User: The target is a C4-type zinc ribbon domain-containing protein from Gemmatimonadetes.

Target sequence: MDQQLELLLEIQDLRMQRRGLTDGTLTDLEAEVFDIKIEDAIRSLDEKVEQLAQKLTRGIRERYRRIADKAPRVVAPVINGICYGCFVAVSTARASEADRNLRVESCEYCGCFLYHVG

Starting minibinder: MRLIDRVERFRAALRADMDEMTARVARMLIWDYLGRIGAAIREALSESGGELSPEDRDILREALAVVIELHDRYGIDDPQLRRKMAALERRLSQ

In silico complex, binder last:
Amino acid sequence: MDQQLELLLEIQDLRMQRRGLTDGTLTDLEAEVFDIKIEDAIRSLDEKVEQLAQKLTRGIRERYRRIADKAPRVVAPVINGICYGCFVAVSTARASEADRNLRVESCEYCGCFLYHVG
Amino acid sequence: MRLIDRVERFRAALRADMDEMTARVARMLIWDYLGRIGAAIREALSESGGELSPEDRDILREALAVVIELHDRYGIDDPQLRRKMAALERRLSQ
Repeated sequence: MDQQLELLLEIQDLRMQRRGLTDGTLTDLEAEVFDIKIEDAIRSLDEKVEQLAQKLTRGIRERYRRIADKAPRVVAPVINGICYGCFVAVSTARASEADRNLRVESCEYCGCFLYHVG
Repeated sequence: MRLIDRVERFRAALRADMDEMTARVARMLIWDYLGRIGAAIREALSESGGELSPEDRDILREALAVVIELHDRYGIDDPQLRRKMAALERRLSQ
């Protein structure tokens, strides 16, 4: 797997953990008990995301920041030829090539970086 | 398009491809889809003045059930995800 794609997957995981801490619907039940620890956890996640983002090449980092500014998901898995970011099919030729994840590729419809499964 | 309509797209796709994933992919999708279910609940409550219609409630419960199935299928052991799923279940049972 391409090293830039591995960085993007790691960033995506940290961003989803961060979202879990900030989703008001689910944290309201326990927010007061963990308030200080939640703030520290968010800060730590944000620092780790920034460290990983600095390891991206400039072109990929610029694309990442544009997507990340607008949506919580920046990497979408492709399963059975379907992008799980937008549920539009990827081309058959690209699906076959990209199954190896040997280069960074983006969805033509939603812009997410693609991670091919299987 | 309402957010709940997008939740139905996720539910259908997850049902179709349930066995075609890895634990890494399943974890990634569970985090995303729980967030989208939460957002759909907030939108529906805003539109209705504080109460989910029986139809919206059923759609959201079905979507949550598929996400829980995905979590269990791939043996994901994450206390934060379990708390989030339990909170949504309680919200949708009221």

Reply: All structures and effects on binding here are computed estimates, not measurements.

User: Binder G38 grazes target T25, and binder Q80 grazes target Q17 and L21. Does G38S/Q80I leave predicted binding unchanged?

Reply: No, it goes up, and this candidate becomes the template. S38 hydrogen-bonds to target D23, while I80 packs against target L21. Either may help by firming up a marginal contact.

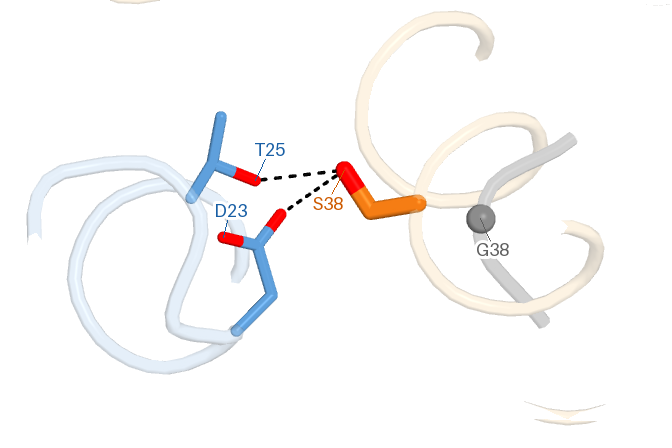
G38S near target D23 and T25, with the old side chain gray, the new orange and target residues blue. In every panel, a dashed line is a polar contact in that particular model; the text follows the consensus of the predictions, so the two can differ.

User: In the binder, F10 lies against target Y84 and F87, and L29 against P77 and Y84. How does F10W/L29Y compare with the template?

Reply: It falls far short in predicted affinity. W10 keeps only F87, Y29 keeps its partners, and binder A13 and M21 lose packing. The larger rings may crowd this patch.

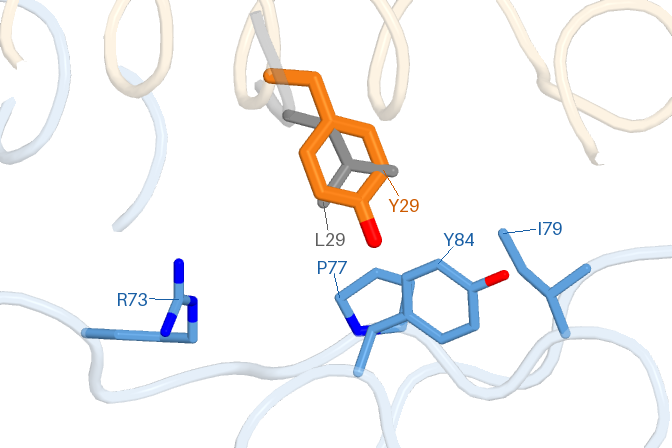
L29Y with target R73, P77, I79 and Y84.

User: Binder A13 nestles against target Y84 and F87; binder L81 has no steady contact. Would A13G/L81I outcompete the template?

Reply: No, it is predicted to lose. G13 keeps a backbone hydrogen bond to Y84 but loses the packing, and I81 makes no lasting contact. Either the missing methyl or an internal effect of I81 could be responsible.

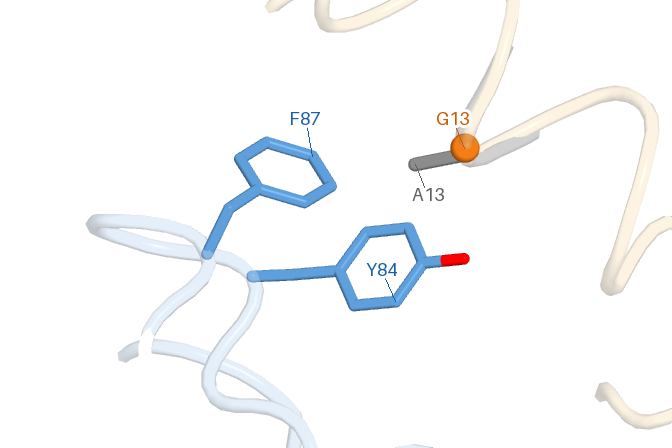
A13G with target Y84 and F87.

User: Explain what F10T/I80N does, given that F10 touches target Y84 and F87, and I80 target L21.

Reply: Predicted binding barely changes, so the template stays. T10 retains F87 alone, and N80 loses L21. Neither large hydrophobic side chain seems essential.

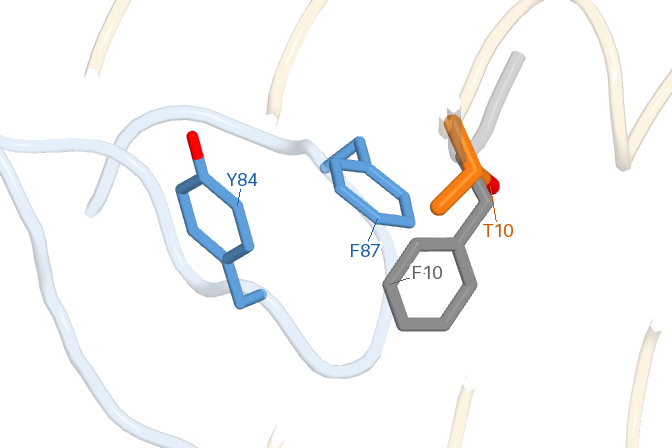
F10T with target Y84 and F87.

User: Binder G35 brushes target R19 and D23, while binder H71 has no steady partner. Does G35D/H71Y leave binding unchanged?

Reply: No, predicted binding rises, making this the template. D35 packs against target M16 and forms salt bridges with R19 and R73, though binder D32 gives up its bridge to R19. Charge pairing is the likely benefit, since Y71 stays off the interface, but the mutations are not separated.

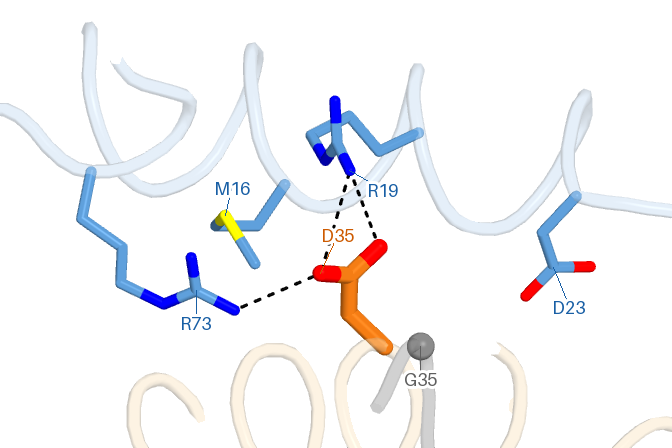
G35D with target M16, R19, D23 and R73.

User: Binder R27 pairs with target D13, and binder R83 skims target L26, E30 and F34. How does R27V/R83Y compare?

Reply: It closely matches the template in predicted affinity and is not kept. V27 loses the salt bridge, while Y83 settles against L26 and F34. The effects may cancel, or both may be small.

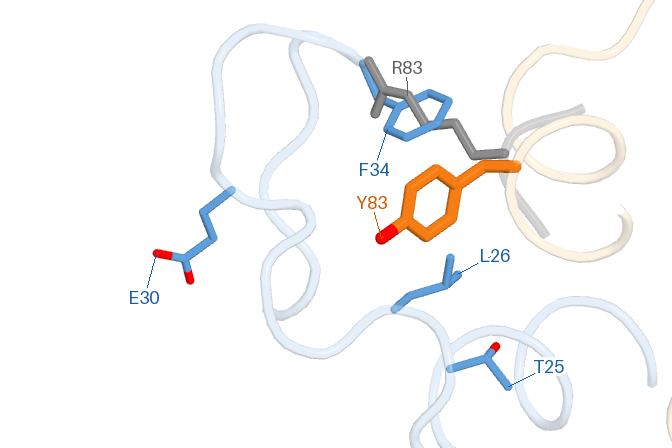
R83Y with target T25, L26, E30 and F34.

User: Binder R36 touches target R73 despite their like charges, and binder L88 touches target T25. Would R36N/L88M outcompete the template?

Reply: Plausibly not; they are modelled as evenly matched. N36 hardly reaches R73, and M88 shifts to target L26. Any relief from repulsion may be offset as binder D35 loses its bridge to R73.

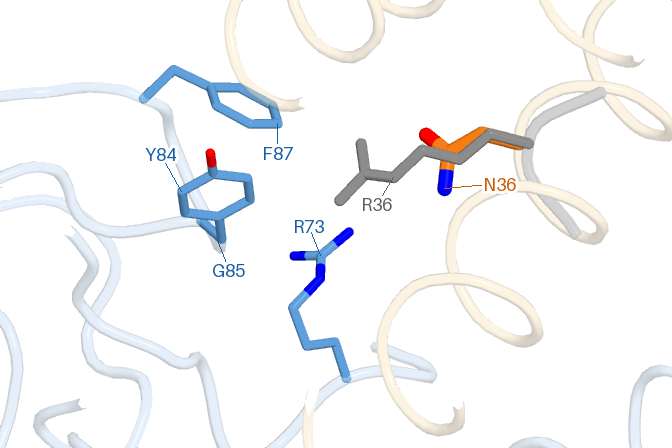
R36N with target R73, Y84, G85 and F87.

User: Binder W31 covers target M16, Q17 and G20, while D35 touches M16 and bridges R19 and R73. What does W31F/D35T do?

Reply: It impairs predicted binding. F31 keeps only M16. T35 touches R19 and hydrogen-bonds to target D23, which binder S38 releases. Lost charge pairing and reduced ring coverage could both contribute.

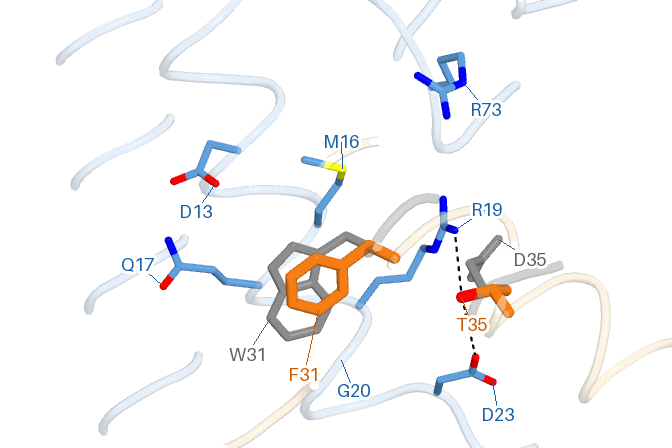
W31F/D35T with target D13, M16, Q17, R19, G20, D23 and R73.

User: Binder R24 bridges target E6 and leans on L9, while L88 touches target T25. Does R24I/L88F leave binding unchanged?

Reply: No, predicted binding goes down. I24 loses both partners, and F88 moves onto target L26. Removing a positive charge near E6 may hurt, although F88 could share the blame.

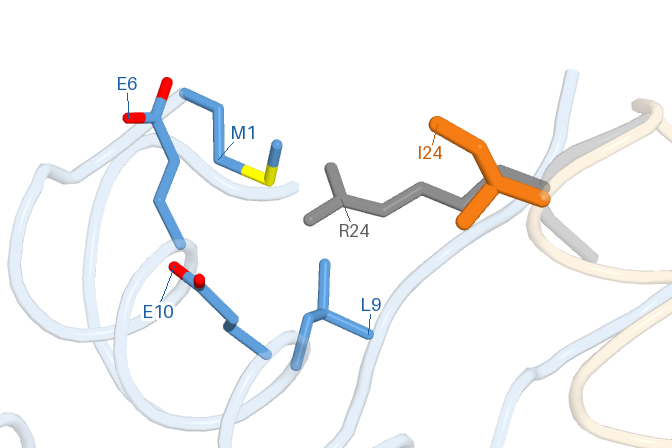
R24I with target M1, E6, L9 and E10.

User: R24 has those same partners, and binder D32 touches target M16 and bridges R73. How does R24G/D32Q compare?

Reply: It falls short of the template in predicted affinity. G24 has no steady contact, and Q32 merely rests against R73. Both remove complementary charges, and glycine may also loosen the helix.

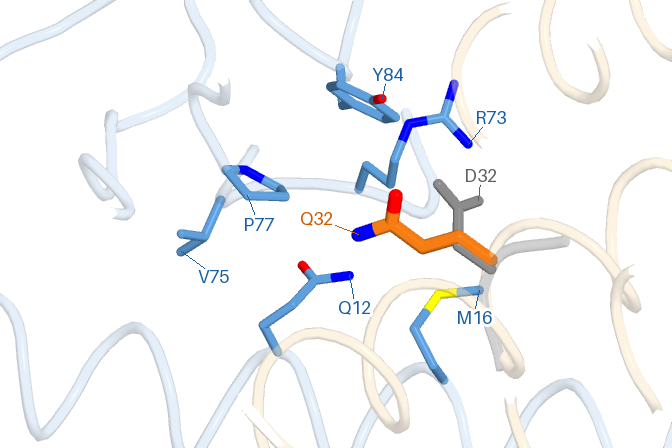
D32Q with target Q12, M16, R73, V75, P77 and Y84.

User: W31 covers target M16, Q17 and G20. Binder K84 bridges target D23, hydrogen-bonds to G20's backbone and touches L26. Would W31Y/K84Q outcompete the template?

Reply: Yes, it is predicted to, and it becomes the template. Y31 keeps M16 and Q17; Q84 packs against G20 and L26 without the polar bonds. Binder L34 gains target L26, and R36 hydrogen-bonds to target Y84's backbone. This resettling may help, but the contacts give no clear explanation.

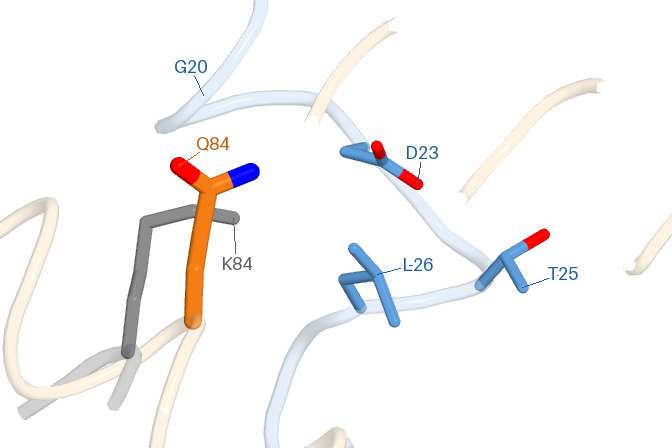
K84Q with target G20, D23, T25 and L26.

User: R24 still meets target E6 and L9, while S38 hydrogen-bonds to target D23 and touches L26. Explain what R24K/S38A does.

Reply: It leaves predicted binding about level. K24 has no steady partner, and A38 packs against target T25 and L26. Neither original polar bond looks indispensable. Since lysine is tolerated where isoleucine and glycine accompany losses, positive charge at 24 may be enough.

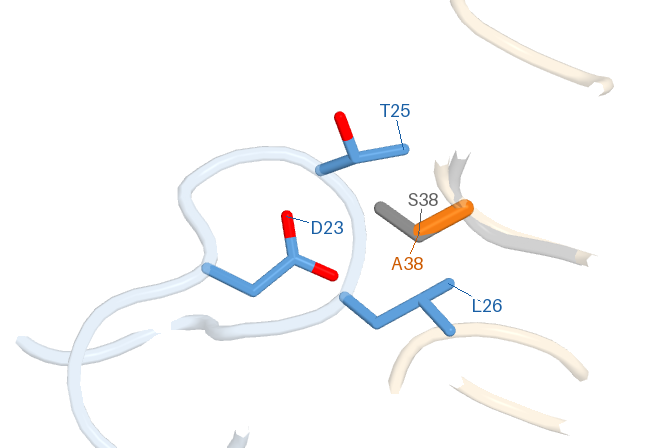
S38A with target D23, T25 and L26.

User: A13 sits against target Y84 and F87, and binder R91 hydrogen-bonds to target T25's backbone. Does A13G/R91I leave binding unchanged?

Reply: Yes, approximately, in the prediction. G13 again keeps only its backbone bond, and I91 just brushes T25 and L26. The earlier A13G loss may therefore reflect L81I or the different template.

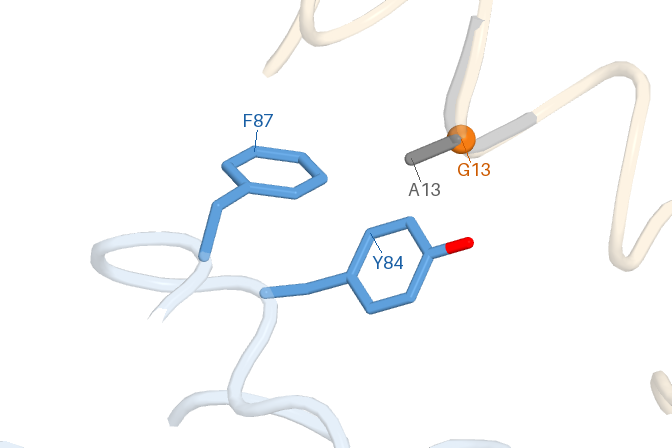
A13G beside target Y84 and F87.

User: Binder L14 grazes target Y84, and R91 bonds to target T25's backbone. How does L14D/R91V compare?

Reply: Its predicted affinity is far lower. D14 still only grazes Y84, V91 touches target L29, and binder F10, L34 and D35 lose packing. Because R91I is tolerated, suspicion falls on D14, whose charge may disrupt the binder's own hydrophobic packing.

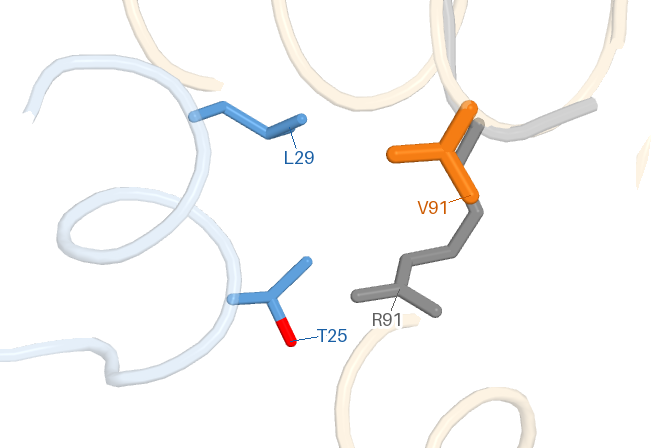
R91V with target T25 and L29.

User: Binder R6 has no steady contact, and Q84 rests on target G20 and L26. Would R6K/Q84L outcompete the template?

Reply: Plausibly not; the predictions are about even. K6 also lacks a partner, and L84 keeps glutamine's contacts, suggesting that the amide is unnecessary.

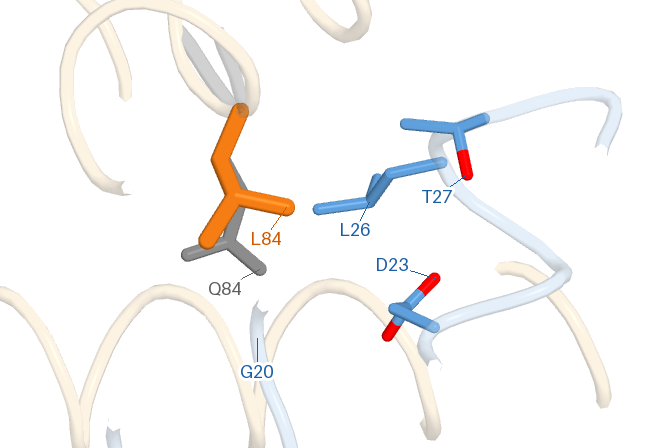
Q84L with target G20, D23, L26 and T27.

User: Binder M28 lies on target V75 and P77, and S38 meets target D23 and L26. What does M28W/S38N do?

Reply: It weakens predicted binding. W28 adds target L9, Q12, M16 and Y115 and hydrogen-bonds to D13, but N38 barely reaches its partners. Binder R9 and F10 lose packing, and R24 switches from E6 to D13. Extra bulk may displace neighboring contacts.

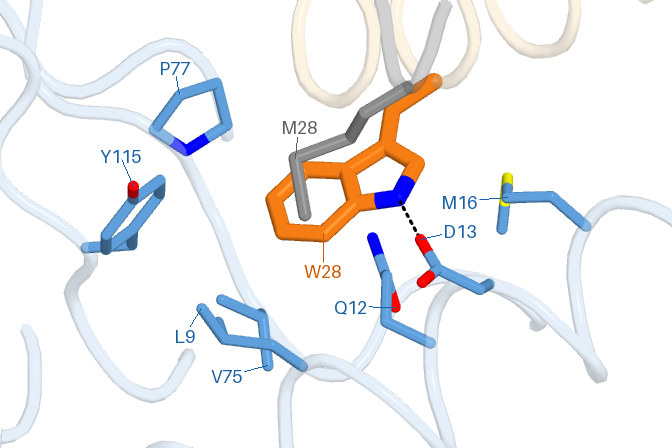
M28W with target L9, Q12, D13, M16, V75, P77 and Y115.

User: Binder R9 packs against target F87 and hydrogen-bonds to its backbone, while Q84 touches target G20 and L26. Does R9K/Q84N leave binding unchanged?

Reply: Yes, predicted binding is about the same. K9 keeps the packing without the bond, while N84 touches L26 and hydrogen-bonds to G20's backbone. Both positions seem tolerant of similar side chains.

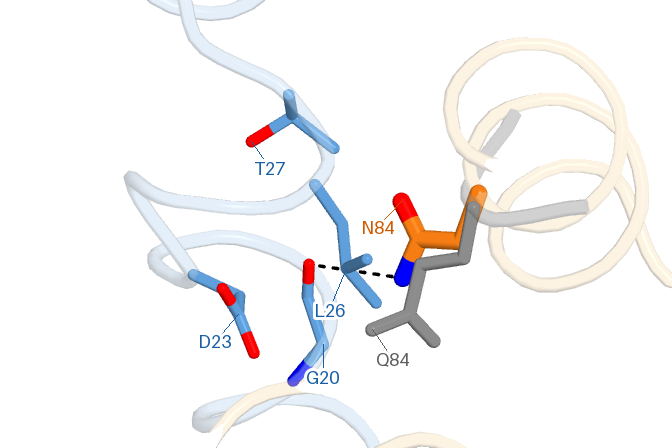
Q84N with target G20, D23, L26 and T27.

User: Which design is best overall, and what does this target want?

Reply: The best carries W31Y/G35D/G38S/H71Y/Q80I/K84Q and is predicted to bind far better than the start.

Final sequence: MRLIDRVERFRAALRADMDEMTARVARMLIYDYLDRISAAIREALSESGGELSPEDRDILREALAVVIELYDRYGIDDPILRRQMAALERRLSQ

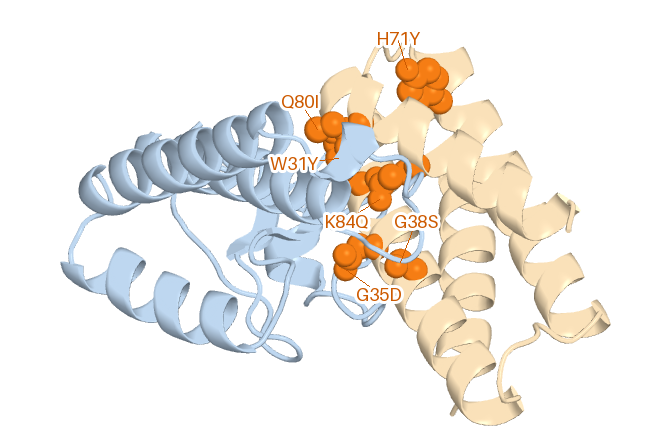
The final complex, with the target pale blue, the binder pale orange and mutated side chains as orange spheres.

The predictions favor hydrophobic side chains at binder 10, 13, 21, 25, 28 and 29, covering the target surface around P77, I79, Y84 and F87. Binder D17 adds hydrogen bonds to target N80 and Y84, though it is never varied.

They also favor acids at binder 32 and 35 facing target R73 and R19, a positive residue at 24 near target E6, and tyrosine at 31 over target M16 and Q17. Near target D23 and L26, serine or alanine suits binder 38, and neutral glutamine, leucine or asparagine suits 84.

The predictions discourage extra bulk at 10, 28 and 29, aspartate at 14, and removing charge at 24, 32 or 35. Because every candidate pairs mutations, each of these preferences remains an inference.